# Side-chain recognition of RsfS by an antibody Fv

The site on the bacterial ribosomal silencing factor RsfS posed a problem of mixed chemistry. Aromatic and aliphatic side chains lay among charged ones, so a binder had to cover nonpolar surface without burying charges unpaired.

Target sequence: MTPMEKARLCLATILERKAVDPVLLHVEGLTTVADYFLITGGNSTRQVQAISRHLQRTLKDKGVKAYGVEGEQEGRWVLLDYGEVVIHVFYQPVREFYDLEGLWVEAPEVSLET

Starting Fv: VH: QVQLQESGPGLVKPSETLSLTCTVSGFSRTSDLVHWVRQAPGKGLEWLGVILLYDPTLYNTPFTSRLTISVDTSKNQFSLKLSSVTAADTAVYYCARGTLLFLYHWGQGTLVTVSS VL: EIVLTQSPDFQSVTPKEKVTITCRASQSVLDFLHWYQQKPDQSPKLLIKHATTLVSGIPSRFSGSGSGTDFTLTINSLEAEDAATYYCQQYRKSPLTFGQGTKLEIK

All structures and binding outcomes described here were computed, not measured. H: and L: mark the binder's heavy and light chains, each numbered sequentially, and unprefixed residues belong to the target. Each step changed the parent sequence, the best design up to that point.

## CDR-H1 and the light-chain loops

With H:T30S + L:R92N, the binder was predicted to grip the target less well. H:T30 in CDR-H1 had grazed E70, L79 and D81, while L:R92 in CDR-L3 had formed a salt bridge with E96. The variant could not be placed reliably, but neutral asparagine cannot preserve that charge pair, a plausible cost.

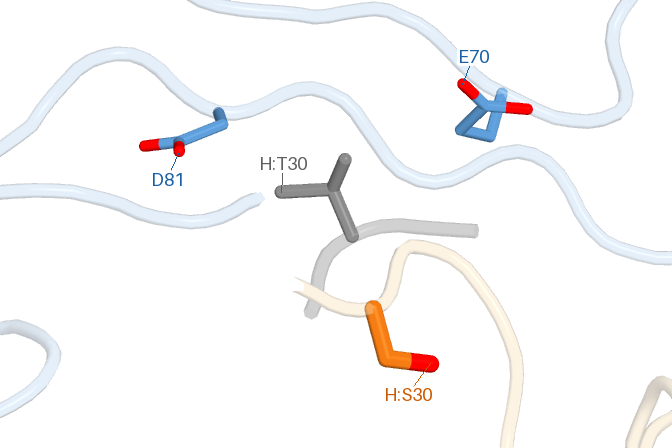
H:T30S overlaid on the earlier pose, with the old side chain gray, the new one orange and target E70 and D81 blue. The close-ups each come from a single predicted structure, whose polar contacts are dashed; only those that persist from model to model count as bonds in the text.

L:L30Q + L:F32Y, in CDR-L1, was modelled as a probable impairment. The leucine had rested on P93, and the phenylalanine on Y91, P93 and V94. Added polarity may have suited this patch poorly, although no dependable structure emerged.

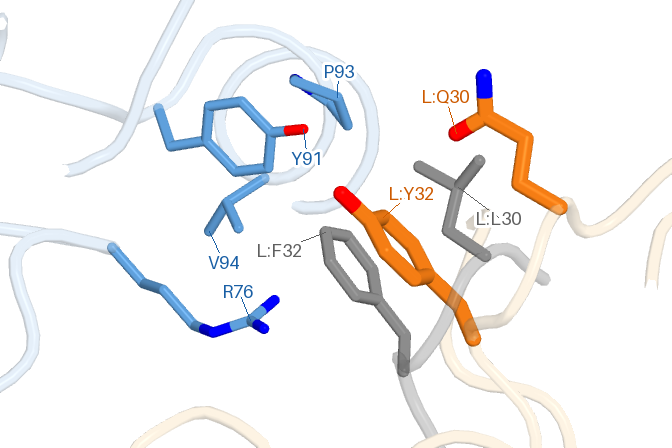
L:L30Q + L:F32Y near R76, Y91, P93 and V94.

## CDR-H2

The H:L52R variant was predicted to bind far more tightly, and it became the parent sequence. The leucine had only brushed L100 and L103, whereas arginine lay against W77, perhaps because its long, cationic side chain suits an indole ring. H:D55 also gained hydrogen bonds to Y98 and W104, while H:Y54 left V86.

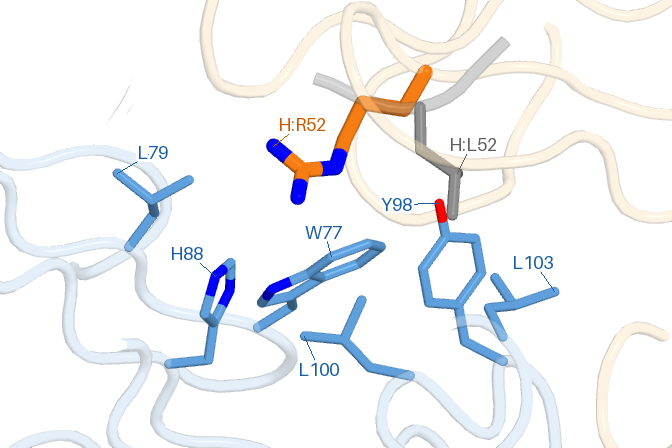
H:L52R among W77, Y98, L100 and L103.

With H:Y54M + H:D55S, the design ranked far below the parent sequence in predicted binding. H:Y54 had contacted V33, and H:D55 had hydrogen-bonded to Y98 and W104. The new pose was uncertain, but the shorter serine may have been unable to reach both partners.

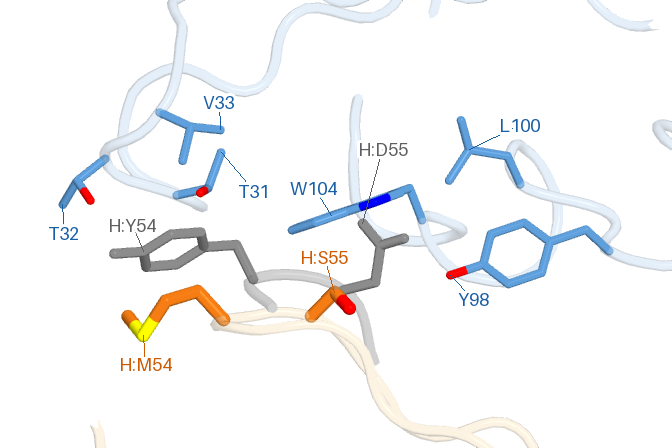
H:Y54M + H:D55S overlaid on the earlier pose, near V33, Y98 and W104.

## The loops around F97 and W77

Against the parent sequence, H:L101A was expected to be about as good a binder, and it was not retained. This CDR-H3 leucine had by then come to lie on F97. Alanine made no steady contact, but H:L58 met F97 and Y98, and L:H50 hydrogen-bonded to R76, possibly compensating.

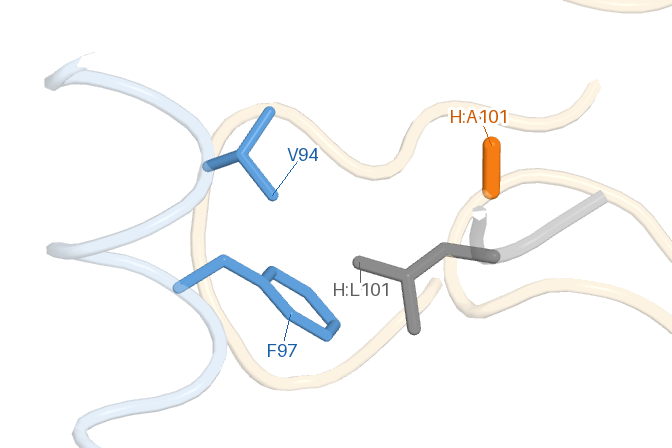
H:L101A near V94 and F97.

With L:S94T, the modelled grip was about the same, and the parent sequence stood. Both serine and threonine met F97 from CDR-L3, suggesting that an extra methyl group fitted but added little.

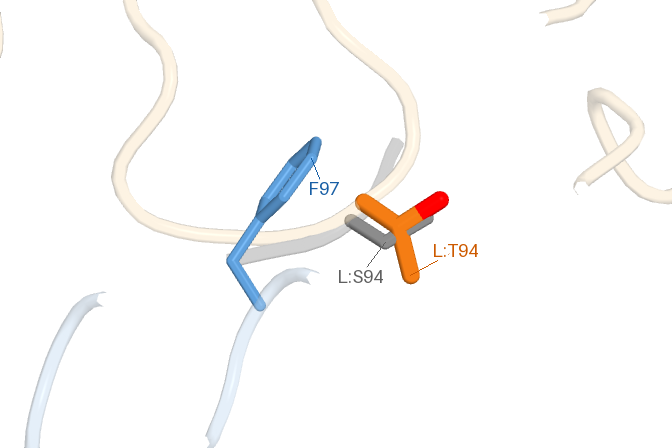
L:S94T beside F97.

H:P56N + H:L100T was predicted to be a severe impairment. The CDR-H2 proline had lain against L103 and W104, and the CDR-H3 leucine against W77. No reliable pose resulted, but the polar replacements presumably served these hydrophobic contacts poorly.

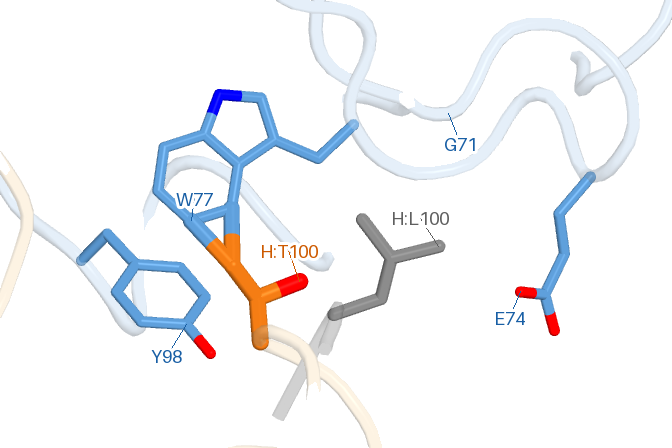
H:L100T near G71, E74, W77 and Y98.

The H:L100Y + L:F32L variant was predicted to bind more tightly than the parent sequence, and both changes were carried forward. Tyrosine kept W77 and extended to G71, while the smaller L:L32 only skimmed R76, Y91 and P93, loosening the phenylalanine's former packing. Elsewhere, H:R29 reached E70 and H:L58 reached F97 and Y98, although H:T30 left L79 and L:Y91 lost its hydrogen bond to R76. The broader ring may have helped, but its contribution was not isolated.

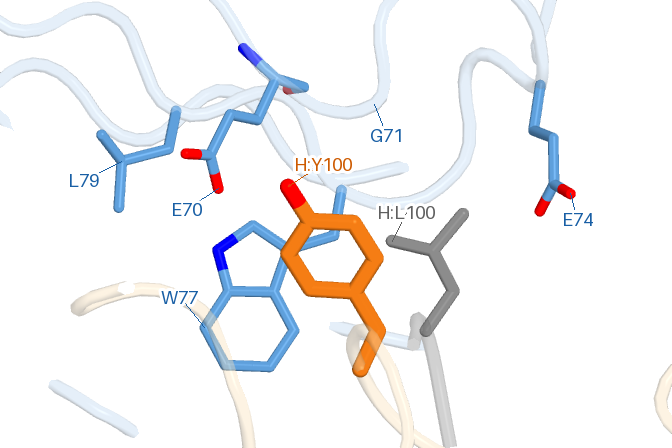
H:L100Y near E70, G71, W77 and L79.

With L:K93R + L:L96I, the design ranked far below its parent in computed binding. In CDR-L3, the lysine had scarcely reached F97, whereas the leucine had packed against it. Isoleucine's branching may have disturbed that fit, but without a trustworthy pose the size of the loss went unexplained.

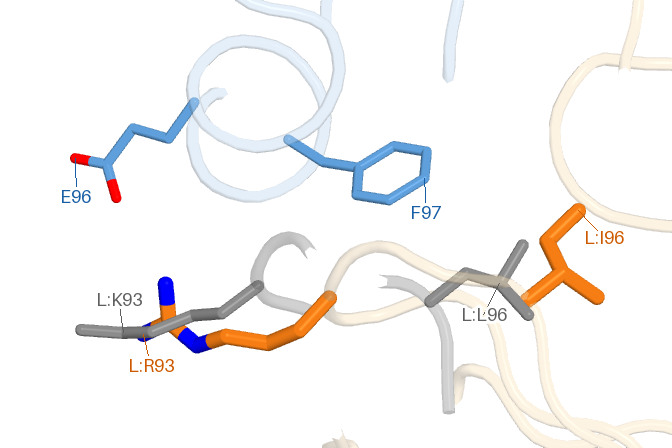
L:K93R + L:L96I near E96 and F97.

Compared with the parent sequence, H:L101D + H:L103D in CDR-H3 was expected to be the stronger binder, and it became the new parent. Position H:101 exchanged F97 for E74, while H:103 had no steady contact before or after. An aspartate beside a glutamate does not readily explain a gain. The benefit may have been indirect, since H:T30 regained L79, framework H:W47 met F97 and H:F102 met R76, although H:R29 left E70 and H:Y100 left G71.

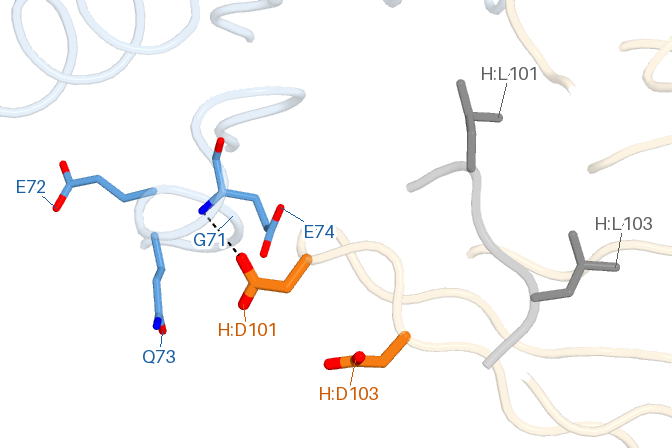
H:L101D + H:L103D near E72, Q73 and E74, with the old binder overlaid on the new pose.

## The charged contacts and their neighbours

With H:R29T + H:P56M, the predicted grip was worse. H:R29 in CDR-H1 had formed a salt bridge with D81 and a hydrogen bond to the V33 backbone, and threonine kept neither. Methionine preserved the proline's contacts with L103 and W104, but H:R52 shifted from W77 to Y98 and L103. Either the lost polar bonds or this shift could have been responsible.

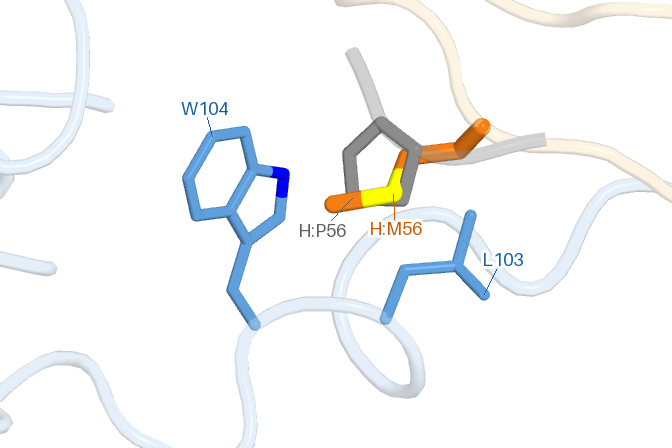
H:P56M beside L103 and W104.

L:H50Q, in CDR-L2, was modelled as a probable impairment. Histidine had hydrogen-bonded to E74 and R76, whereas glutamine retained only the packing against R76. H:D101 also sat close to the like charge of E74. The imidazole apparently offered a bonding geometry that the flexible amide did not reproduce.

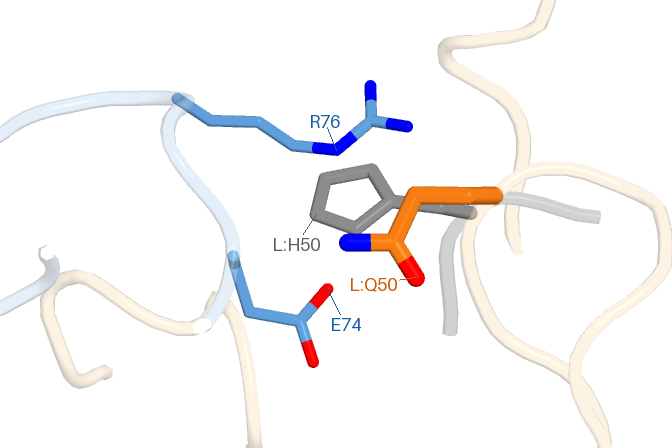
L:H50Q beside E74 and R76.

The L:D31T + L:S94Y variant was expected to bind far less tightly than the parent sequence. Threonine abolished the CDR-L1 salt bridge to R76, and H:F102 also left that arginine. Tyrosine still touched F97, but H:W47 and H:L58 no longer did. Both lost charge pairing and crowding may have contributed.

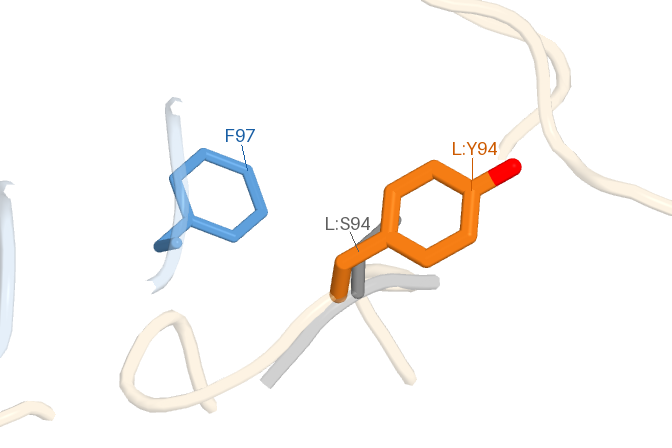
L:S94Y beside F97.

With H:R29Y + H:Y100W, the design was predicted to rank below its parent as a binder. The arginine's bonds to D81 and V33 again disappeared. Tryptophan kept E70 and reached G71 but gave up W77 and L79, while light-chain contacts with V94 and F97 thinned. The larger ring seemed to fit less well, though the arginine's loss might alone have sufficed.

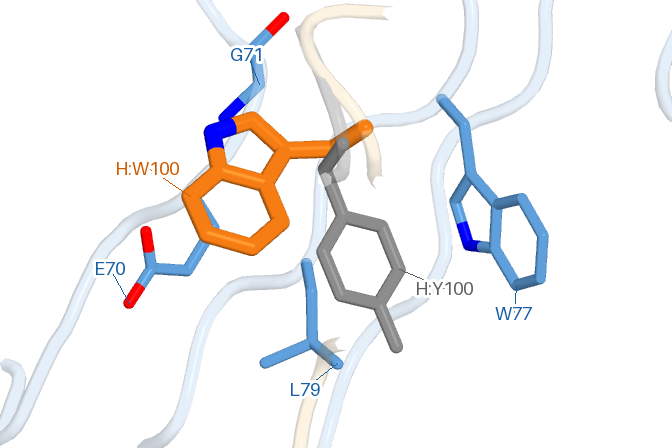
H:Y100W near E70, G71, W77 and L79.

## The nonpolar surface at F97, P93 and W77

Relative to the parent sequence, L:K93F was expected to be about as good a binder, and it was not kept. Phenylalanine, like lysine, only grazed F97, so its ring apparently found little to cover. L:Y91 traded its contacts with V94 and F97 for a hydrogen bond to R76.

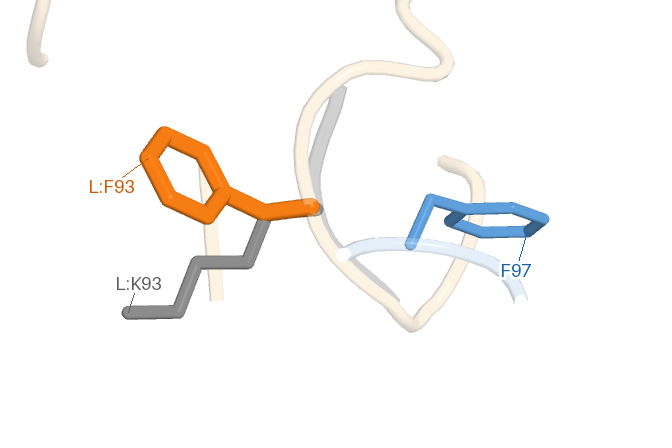
L:K93F near F97.

With H:L58W + L:Y91W, the computed grip was far worse. In CDR-H2, H:W58 retained the leucine's partners F97, Y98 and L103, while in CDR-L3, L:W91 kept F97 but lost V94. H:R52 also left W77, H:T30 left L79 and L:L32 left P93, suggesting that the added bulk displaced other parts of the interface.

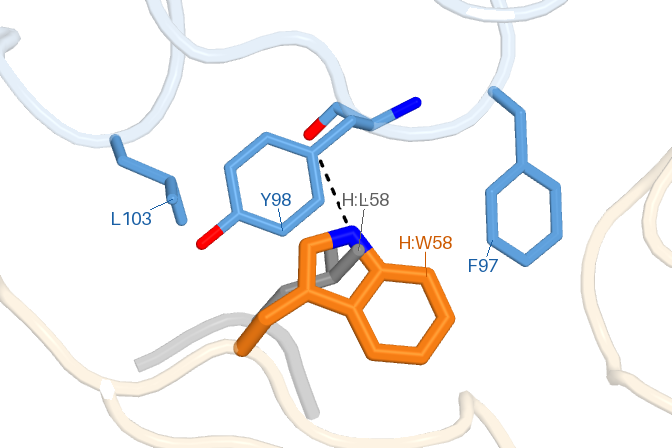
H:L58W beside F97, Y98 and L103.

L:L30Y was predicted to make little difference, and the parent sequence stood. Tyrosine lay on P93 as leucine had. New contacts, including a backbone hydrogen bond between L:R92 and F97, may have been offset by the withdrawal of H:W47 and H:L58 from F97.

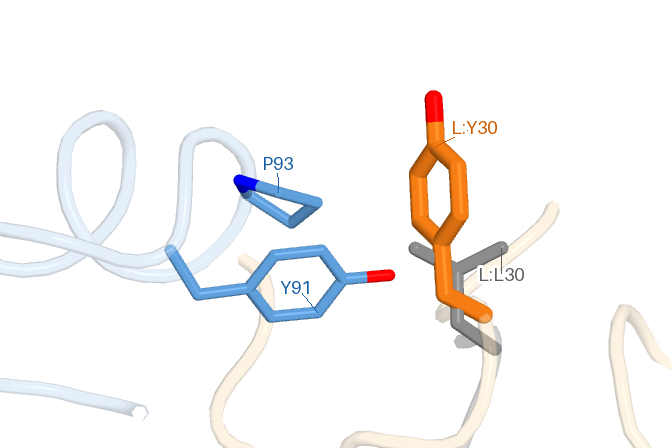
L:L30Y near Y91 and P93.

The H:R52Q + H:Y100D variant was predicted to bind far less tightly than the parent sequence. Glutamine lost W77 and made only glancing contact with L100 and W104. Aspartate still touched E70 and W77, but it lost L79 and put a negative charge beside that of E70. Repulsion and poorer coverage of W77 were both plausible causes.

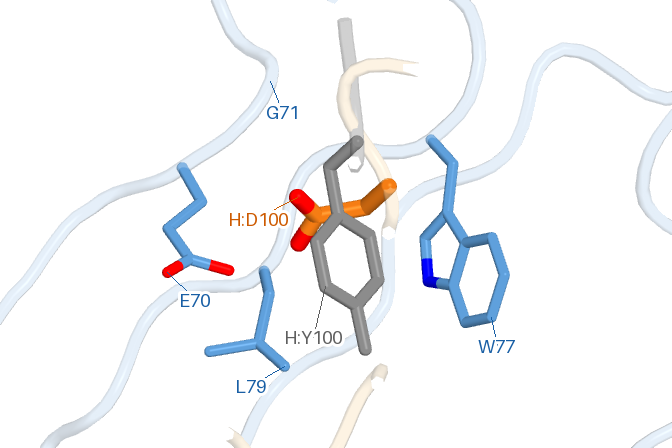
H:Y100D near E70, G71, W77 and L79.

## The interface as a whole

The best design combined H:L52R + H:L100Y + H:L101D + H:L103D + L:F32L. It was predicted to bind far better than the starting Fv, and its interface was modelled with confidence.

Final Fv: VH: QVQLQESGPGLVKPSETLSLTCTVSGFSRTSDLVHWVRQAPGKGLEWLGVIRLYDPTLYNTPFTSRLTISVDTSKNQFSLKLSSVTAADTAVYYCARGTYDFDYHWGQGTLVTVSS VL: EIVLTQSPDFQSVTPKEKVTITCRASQSVLDLLHWYQQKPDQSPKLLIKHATTLVSGIPSRFSGSGSGTDFTLTINSLEAEDAATYYCQQYRKSPLTFGQGTKLEIK

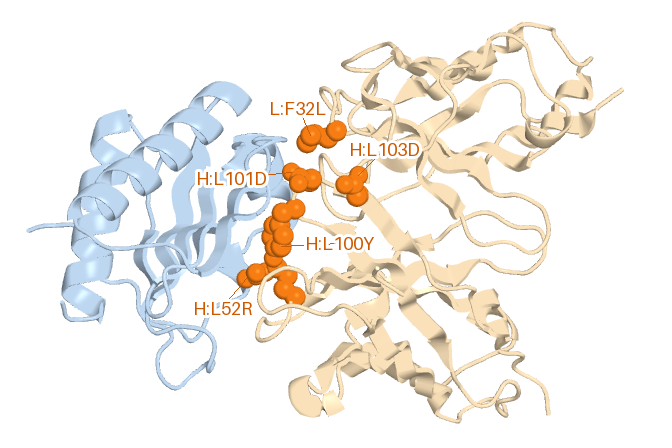
The final complex, with the target pale blue, the binder pale orange and the changed side chains as orange spheres.

The predictions favored covering W77 with arginine at H:52 and tyrosine at H:100, although only the arginine's benefit was isolated. They also favored a close, largely nonpolar fit along the target's helical surface, with H:P56 on L103 and W104, and H:L58, L:Y91 and L:L96 around F97. Polar partners completed the preferred interface: arginine at H:29 for D81, aspartate at L:31 for R76, histidine at L:50 for E74 and R76, and arginine at L:92 for E96. Leucine was dispensable at H:101 and H:103, where a pair of aspartates was preferred, and L:L30Y, L:K93F and L:S94T were each tolerated.

The predictions disfavored removing those polar partners, making hydrophobic contacts such as H:P56 polar, placing an acid beside E70, and crowding F97 with larger rings at positions already packed against it. Most of these cautions rested on paired changes, so the share of each residue remained an inference.